# Fitting an antibody to an acidic site on a plant helical protein

The site posed a mixed chemical problem: a helical stretch rich in aspartate and glutamate lay beside small, mostly uncharged side chains and a polar loop. A binder had to cover both surfaces while compensating for the water stripped from their polar groups. The target was a bifunctional inhibitor/plant lipid transfer protein/seed storage helical domain-containing protein from the Heliantheae alliance.

Target sequence: MALLVAVLLARASLVKGVDCNPSFLDPCVPAFKDPKAQATDACCDNLEEKKPCLCVWYMDPETSRYFKMPGADHVSASCGVEFPYRKTCH

Starting antibody Fv: VH: EVQLVESGAEVVKPGASVKMSCKASGYIFTRYLMHWIKQTPGQGLEWIGAINTRNGDTSYTQKFKVKATLTSDKSSSTAYMQLSSLTSEDSAVYFCARSRIGGMGHFDYWGQGTSVTVSS VL: DIVMTQSPASLTVSLGQRATISCRASKSLYLKGNNVLHWYQQRPGQPPKLLIYLASVRFSGVPARFNGSGSGTDFTLNIHPVEEEDAATYYCQHSLEYPPTFGSGTKLEIK

The predicted pose of the binder on its target:
Amino acid sequence: MALLVAVLLARASLVKGVDCNPSFLDPCVPAFKDPKAQATDACCDNLEEKKPCLCVWYMDPETSRYFKMPGADHVSASCGVEFPYRKTCH
Amino acid sequence: EVQLVESGAEVVKPGASVKMSCKASGYIFTRYLMHWIKQTPGQGLEWIGAINTRNGDTSYTQKFKVKATLTSDKSSSTAYMQLSSLTSEDSAVYFCARSRIGGMGHFDYWGQGTSVTVSS
Amino acid sequence: DIVMTQSPASLTVSLGQRATISCRASKSLYLKGNNVLHWYQQRPGQPPKLLIYLASVRFSGVPARFNGSGSGTDFTLNIHPVEEEDAATYYCQHSLEYPPTFGSGTKLEIK
């Protein structure tokens, strides 16, 4: 029973197969804050995997601040992940 | 822990071909282009070409389009370069290096180099 | 192809002083808010190592005494204070378009 419930909950959390927990942005925080700091592999790999979450994070008050930080354009460029803006998120 | 380990030194005769390898570890192989760069003694660095390890697309400097053939194997995380019809001008050290697909084109990690000596 | 001109070809600097290395591109390297110019260090017998990317971003583990600056066509790598392990050849590289090309290198010697 517990194992079956855990499996069902894991499947229910897969919106487009991607978990959008904001903690996946944590490896990127140093590079968001400082445009001279490196965007690490951990940061870039999370952003690549979590592309479906970018609009959720852009529109959420808790995480939207990162996309306005001095290093945001640098993270986008370094990782090869295009960040959304308001007009592209519905 | 990112590593690019290249195959060993080659001593070959003019006219032969050589195929060298670059084994990647410590990262997701298909998220990076693999580049090959030639360094001759006393010369600078010369970009040969790159392979997109995700889809197999290749790009070459015009000088190397006939000389070099780039391939990769996702299952072994290994990139290969074959040089054909070797002459003394091909004697050099050959580096592999990676850059992020869709990124800004800097080479953040390099292999140790494969020395090729073409002797008559 | 974009020509990358480095100067000087070599320089000798005393420990603790400043080394300044210039790189000039034959075409602006400014692309969508970034200067796509990168710096590498190559110590004798070793592969090149990334120092600076996007003109001014230090790669992981690179000491703060390495500082990149410049924009458009003119770029500078400054090393201050110079230490013994900095004896190497330094290369600039652009990634604006294919093929990426390198400068001819600047050899730094410590006296």

All structures and binding effects described here were predicted by computation, and none was measured. Numbering is sequential along each chain, and binder residues are marked VH or VL. Each mutant was compared with the parent sequence, the best design up to that point.

## 1. VH M104L

VH M104, in CDR-H3, had no assignable contacts because the starting design lacked a reliable pose. Leucine was expected to enhance affinity and was carried forward. It rested against target A77, where a branched, less flexible side chain may have fitted the small methyl group better.

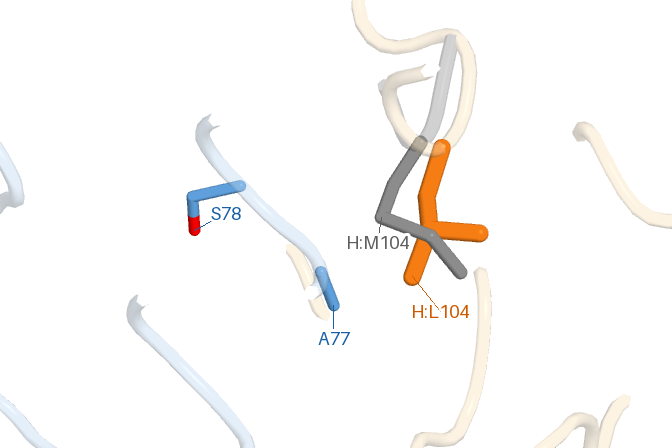
VH M104L is shown near target A77 and S78, with the old side chain gray, the new one orange and target residues blue. Each close-up shows one of several predicted models, with close polar atoms joined by dashes; a bond that most other predictions lack is treated as absent in the text.

## 2. VL K32H/G33Y

Neither original CDR-L1 residue touched the target consistently. The pair was expected to reduce affinity sharply and was dropped. The mutant had no dependable pose, a loss the contacts did not explain.

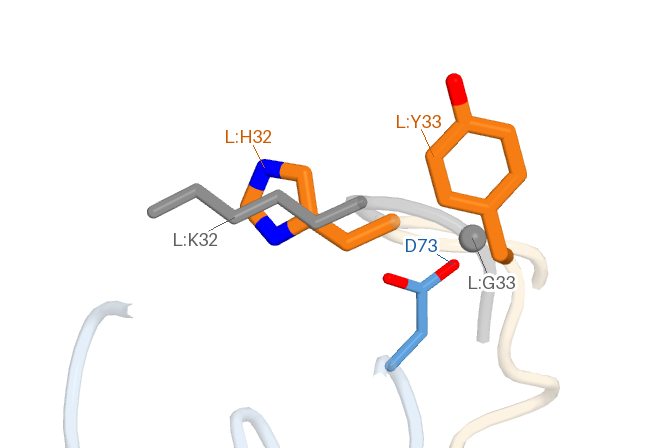
VL K32H/G33Y is shown with target D73.

## 3. VL V36A

VL V36, also in CDR-L1, had no lasting target contact. Alanine was expected to leave affinity about unchanged, and the parent sequence stayed. It made no regular contact either, consistent with a position outside the interface.

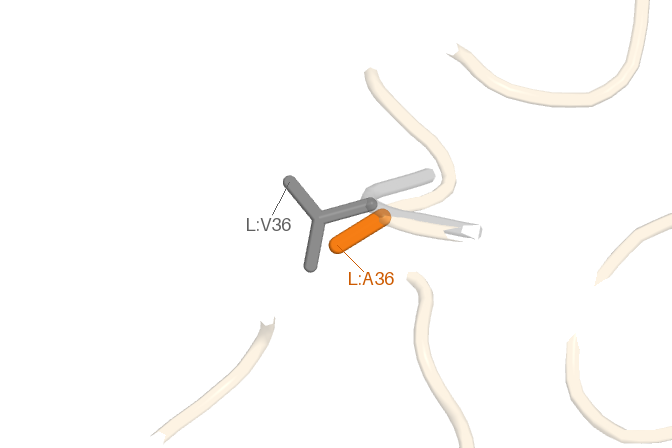
VL V36A is shown, with no target residue near enough to draw.

## 4. VH R98Y

VH R98 in CDR-H3 formed a salt bridge with target D41. A large reduction in affinity was expected from tyrosine, so arginine remained. No reliable pose emerged, probably because a neutral ring could not replace the charge pairing.

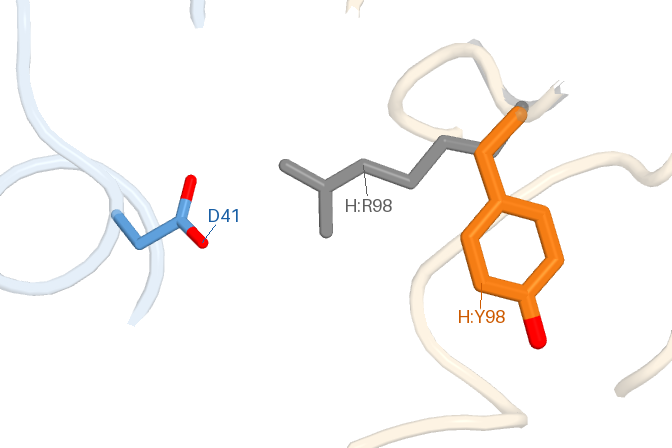
VH R98Y is overlaid on the parent pose beside target D41.

## 5. VL V57I/P100A

VL V57 in CDR-L2 lay against target K36, while VL P100 in CDR-L3 had no persistent contact. Together the mutations were expected to enhance affinity, and both were kept. VL I57 reached target H74 as well as K36, and VL A100 remained unengaged. Isoleucine's extra carbon plausibly improved packing, though its effect was not isolated.

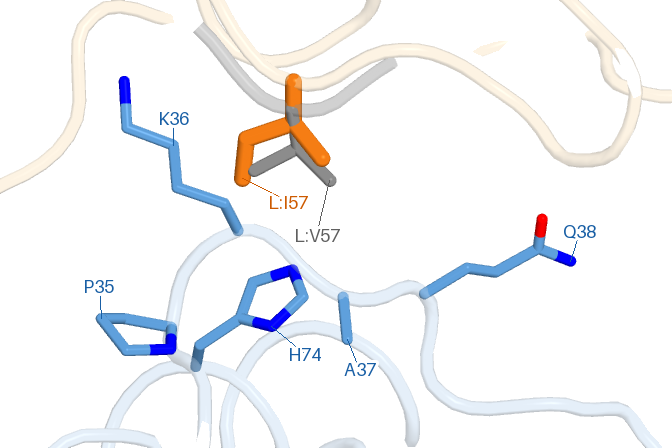
VL V57I is shown among target P35, K36, A37, Q38 and H74.

## 6. VH R98Y

This mutation recurred in the updated parent sequence, where VH R98 still paired with target D41. It was again expected to reduce affinity greatly and was discarded. The pose once more became uncertain, supporting the salt bridge as an anchor.

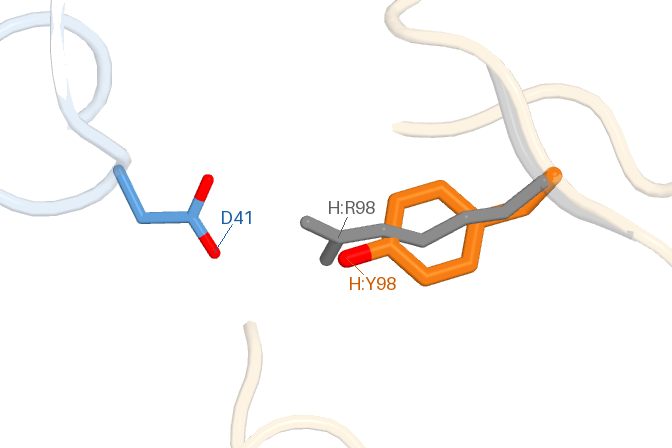
VH R98Y is superimposed on the parent pose near target D41.

## 7. VL G33Y/Y98S

Neither VL G33 in CDR-L1 nor VL Y98 in CDR-L3 held a regular contact. This mutant was expected to enhance affinity and became the parent sequence. The new residues were also unengaged, but VH R31 switched its salt bridge from target D45 to E48. The benefit may have been indirect and could not be assigned to either mutation.

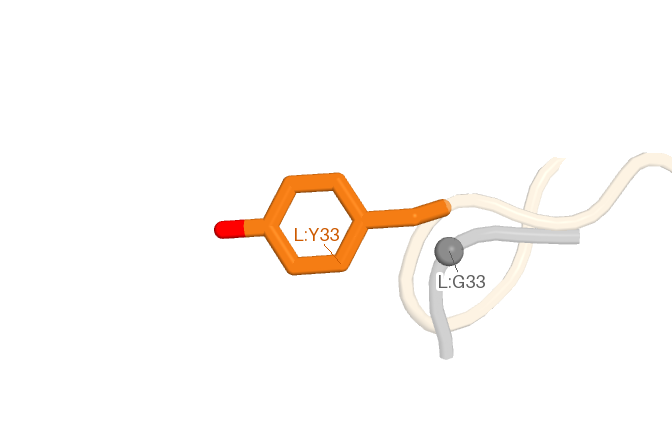
VL G33Y is shown, with no target residue within drawing range.

## 8. VH R31M / VL Y53V

VH R31 in CDR-H1 packed against target E48 and paired with its charge, while framework residue VL Y53 leaned on target H74. The combination was expected to reduce affinity severely and was not retained. No pose could be assigned with confidence. Losing the positive charge, the aromatic surface or both could have been responsible.

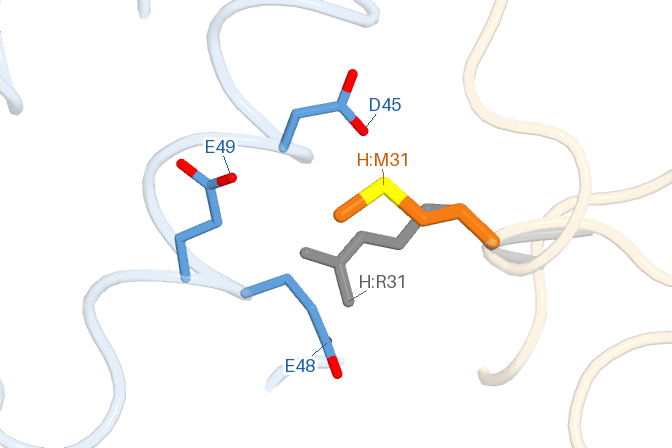
VH R31M is overlaid on the parent pose with target D45, E48 and E49.

## 9. VH Y32N

VH Y32 in CDR-H1 hydrogen-bonded to target D41. Enhanced affinity was expected with asparagine, which entered the parent sequence. It made no stable target contact, so the contacts did not explain the gain. Possibly the smaller residue eased crowding around target D41.

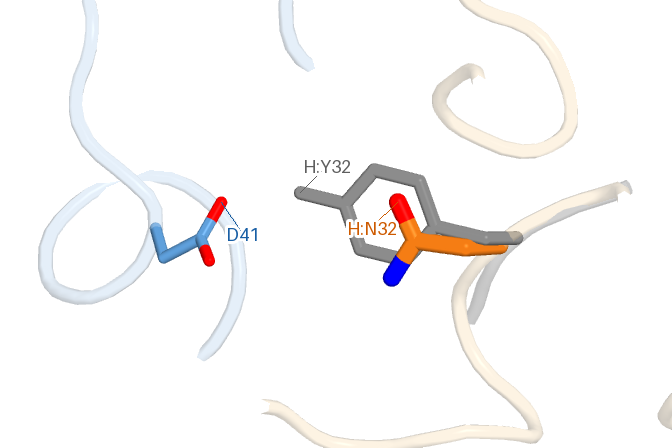
VH Y32N is shown beside target D41.

## 10. VH R100K / VL N34H

VH R100 in CDR-H3 formed a salt bridge with target D45, packed against C44 and C79, and hydrogen-bonded to the C44 backbone. VL N34 in CDR-L1 grazed target A77. The mutations were expected to reduce affinity substantially, and neither was kept.

VH K100 paired with target D41 and D45 and still met C79, but lost its hold on C44. VL H34 brushed target D73, H74 and A77. Lysine's lack of a flat, hydrogen-bonding guanidinium group was a plausible cause, although the accompanying mutation left doubt.

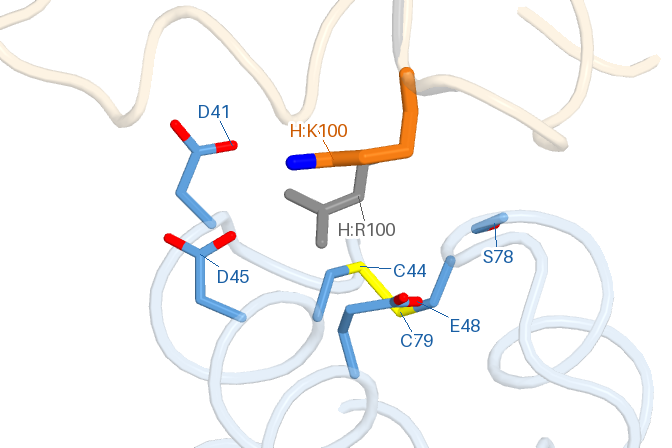
VH R100K is shown with target D41, C44, D45 and C79.

## 11. VH R31F / VL Y30F/K32H/R58Q

VH R31 now hydrogen-bonded to the backbone of target D45 and lay against E48. The VL positions, in CDR-L1 and CDR-L2, had no sustained contacts. This set was expected to enhance affinity and was adopted whole.

VH F31 spread across target D45, E48 and E49, while the new VL residues stayed unengaged. The ring may have suited the methylene groups of those acidic side chains, but the VL mutations could also have contributed. The parent sequence now held both mutations from mutant 2, suggesting that their effect depended on context.

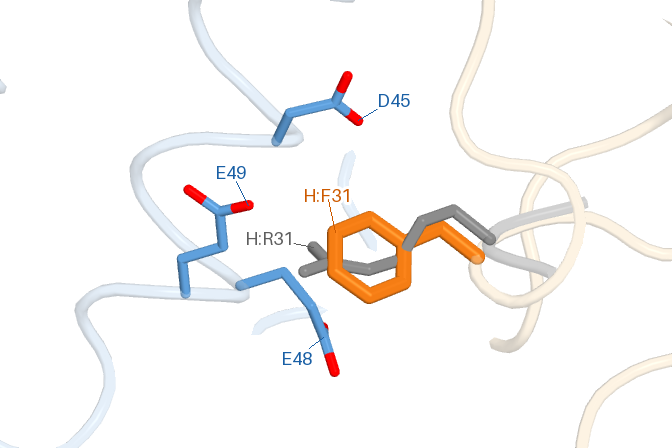
VH R31F is shown against target D45, E48 and E49.

## 12. VH R100K

Here lysine alone replaced VH R100, which still engaged target C44, D45 and C79. A steep reduction in affinity was expected, and arginine stayed. VH K100 bridged to target D41 and D45 and touched C79, but the C44 packing and backbone hydrogen bond disappeared. VH L104 also lost contact with target S78. Charge alone appeared insufficient: arginine's shape and hydrogen bonding probably positioned the loop.

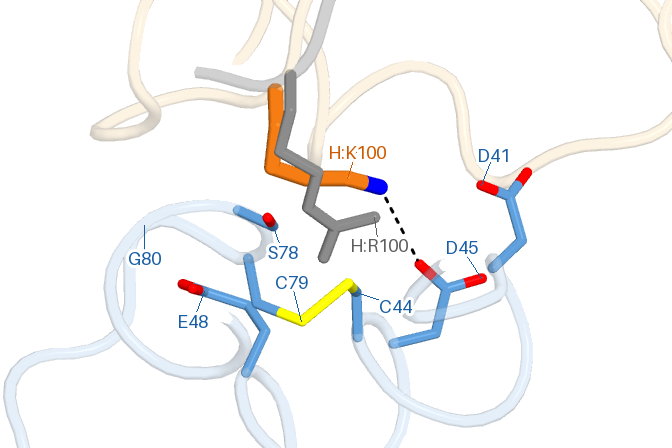
VH R100K is shown amid target D41, C44, D45, S78 and C79.

## 13. VL Y53R

VL Y53 both packed against and hydrogen-bonded to target H74. Arginine was expected to reduce affinity markedly and was rejected. The complex lacked a dependable pose, suggesting that a flexible cation could not stand in for the ring and hydroxyl beside histidine.

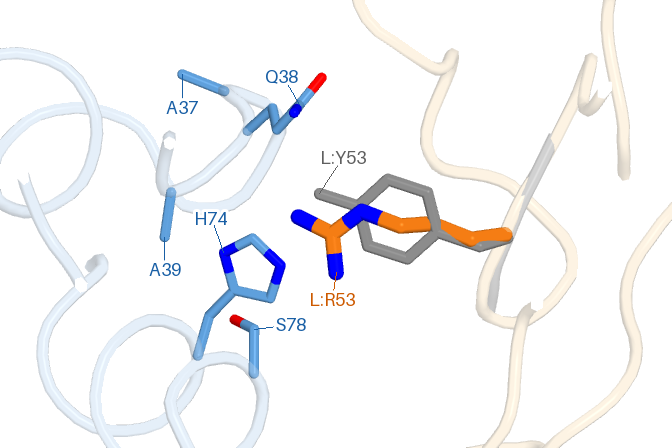
VL Y53R is placed on the parent pose near target Q38, H74 and S78.

## 14. VH Y27L/I28R/F31Y / VL I57W

In CDR-H1, VH Y27 grazed target D41, VH I28 rested on target D45, and VH F31 covered target D45, E48 and E49. VL I57 contacted target K36 and H74. The mutant was expected to reduce affinity greatly and was set aside.

VH L27 kept the light touch, and VH R28 added a salt bridge to target E49, which VH Y31 no longer reached. VL W57 extended to target P35. Meanwhile VH R100 gained a salt bridge to target D41 but lost its hydrogen bond to the C44 backbone. That shift may have outweighed the added contacts, though no single mutation could be blamed.

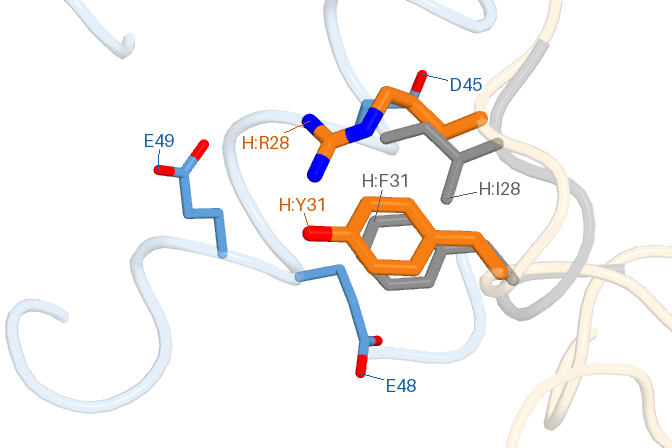
VH I28R/F31Y is shown with target D45, E48 and E49.

## 15. VH F31E/R100Y/G103D / VL F59L

VH F31 covered target D45, E48 and E49, and VH R100 held target C44, D45 and C79. VH G103 in CDR-H3 skimmed target A77, S78 and G80, while VL F59 in CDR-L2 lay on target Q38. Expected affinity was much reduced, leaving the parent sequence in place. No credible pose remained. Adding carboxylates and removing an arginine near an acidic surface probably caused repulsion, but the individual effects were unresolved.

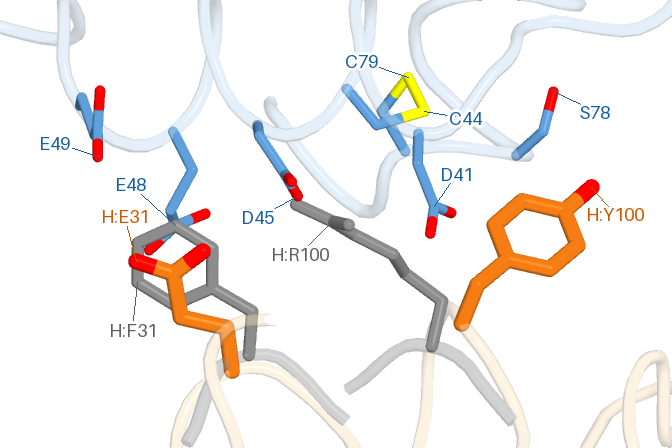
VH F31E/R100Y is overlaid on the parent pose with target C44, D45, E48, E49 and C79.

## 16. VH F31R / VL Q58L

VH F31, lying across target D45, E48 and E49, reverted to arginine, while unengaged VL Q58 became leucine. The pair was expected to reduce affinity and was not carried forward. VH R31 packed only against target E48, VH R54 lost its salt bridge to that residue, and VL L58 brushed target K36. This suggested that broad packing mattered more than charge at VH position 31, although the reversion was not tested alone.

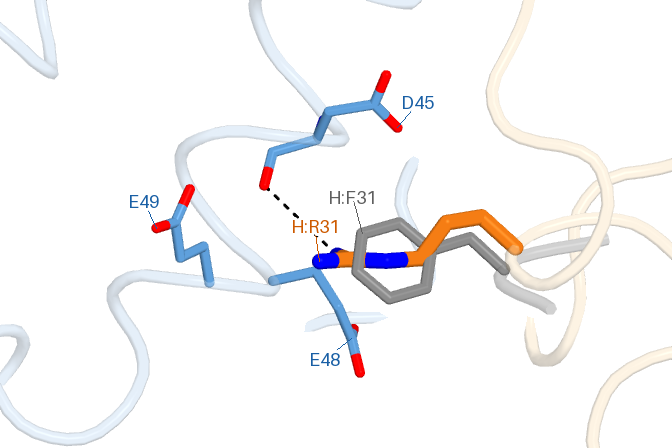
VH F31R is shown beside target D45, E48 and E49.

## 17. VH G103T / VL F59W

VH G103 lightly touched target A77, S78 and G80, and VL F59 rested against target Q38. These mutations were expected to reduce affinity strongly, so both were dropped.

VH T103 grazed target A77 and G80, and VL W59 kept target Q38. VH H106 gained contact with target S78, as did VL Y33 and VL N34 with target D73. However, VH L104 left target A77 and S78, and VH R100 lost its bond to the target C44 backbone. Threonine may have distorted a loop that needed glycine, though the bulkier tryptophan could also have shifted the interface.

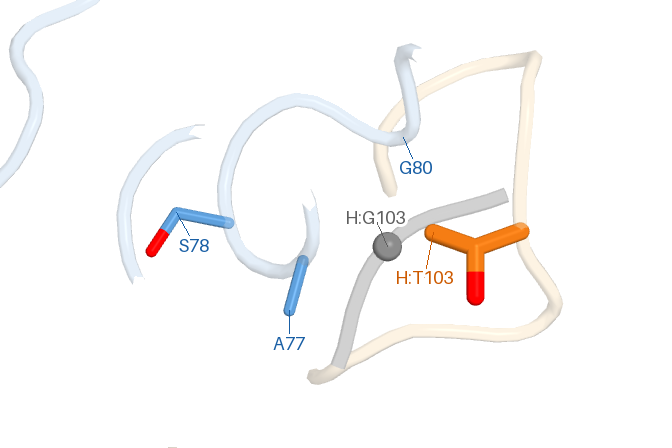
VH G103T is shown near target A77, S78 and G80.

## The final design and what the target favored

Mutant 11 was the best overall, carrying VH R31F/Y32N/M104L and VL Y30F/K32H/G33Y/V57I/R58Q/Y98S/P100A. Together these were expected to enhance affinity greatly over the start, and the interface was modelled with confidence.

Final sequence: VH: EVQLVESGAEVVKPGASVKMSCKASGYIFTFNLMHWIKQTPGQGLEWIGAINTRNGDTSYTQKFKVKATLTSDKSSSTAYMQLSSLTSEDSAVYFCARSRIGGLGHFDYWGQGTSVTVSS VL: DIVMTQSPASLTVSLGQRATISCRASKSLFLHYNNVLHWYQQRPGQPPKLLIYLASIQFSGVPARFNGSGSGTDFTLNIHPVEEEDAATYYCQHSLESPATFGSGTKLEIK

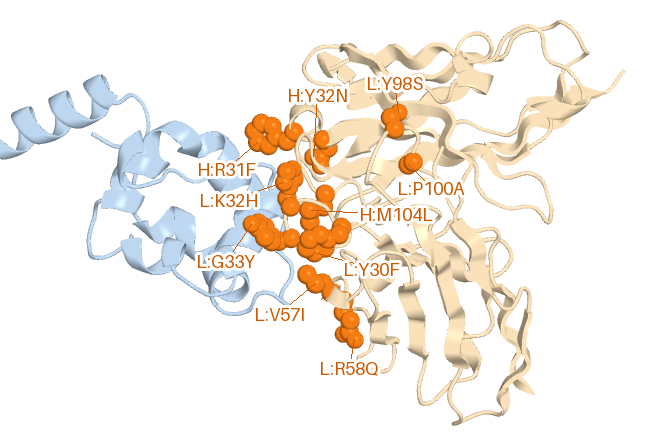
The final complex is shown with the target pale blue, the binder pale orange and side chains changed from the start as orange spheres.

On the acidic helix, the predictions favored precisely placed arginines: VH R98 at target D41, and VH R100 at target D45 and the C44 backbone. VH R54 paired with target E48 but was never varied. Hydrophobic packing from VH I28 and VH F31 completed that side.

Elsewhere they favored VH L104 against target A77 and S78, the ring and hydroxyl of VL Y53 at target H74, and probably VL I57 across target K36 and H74. VL S56 hydrogen-bonded to target K36, while the ring of VL F59 and the backbone of VL S60 met target Q38. VH D108 sat near the like charge of target D41, an untested possible liability.

The predictions disfavored tyrosine at VH 98, lysine at VH 100 and arginine at VL 53. With less certainty, they argued against new carboxylates near the acidic helix, replacing VH G103, and tryptophan at VL 57 or 59. Extra contacts did not rescue any mutant in which VH R100 lost its hydrogen bond to the target backbone.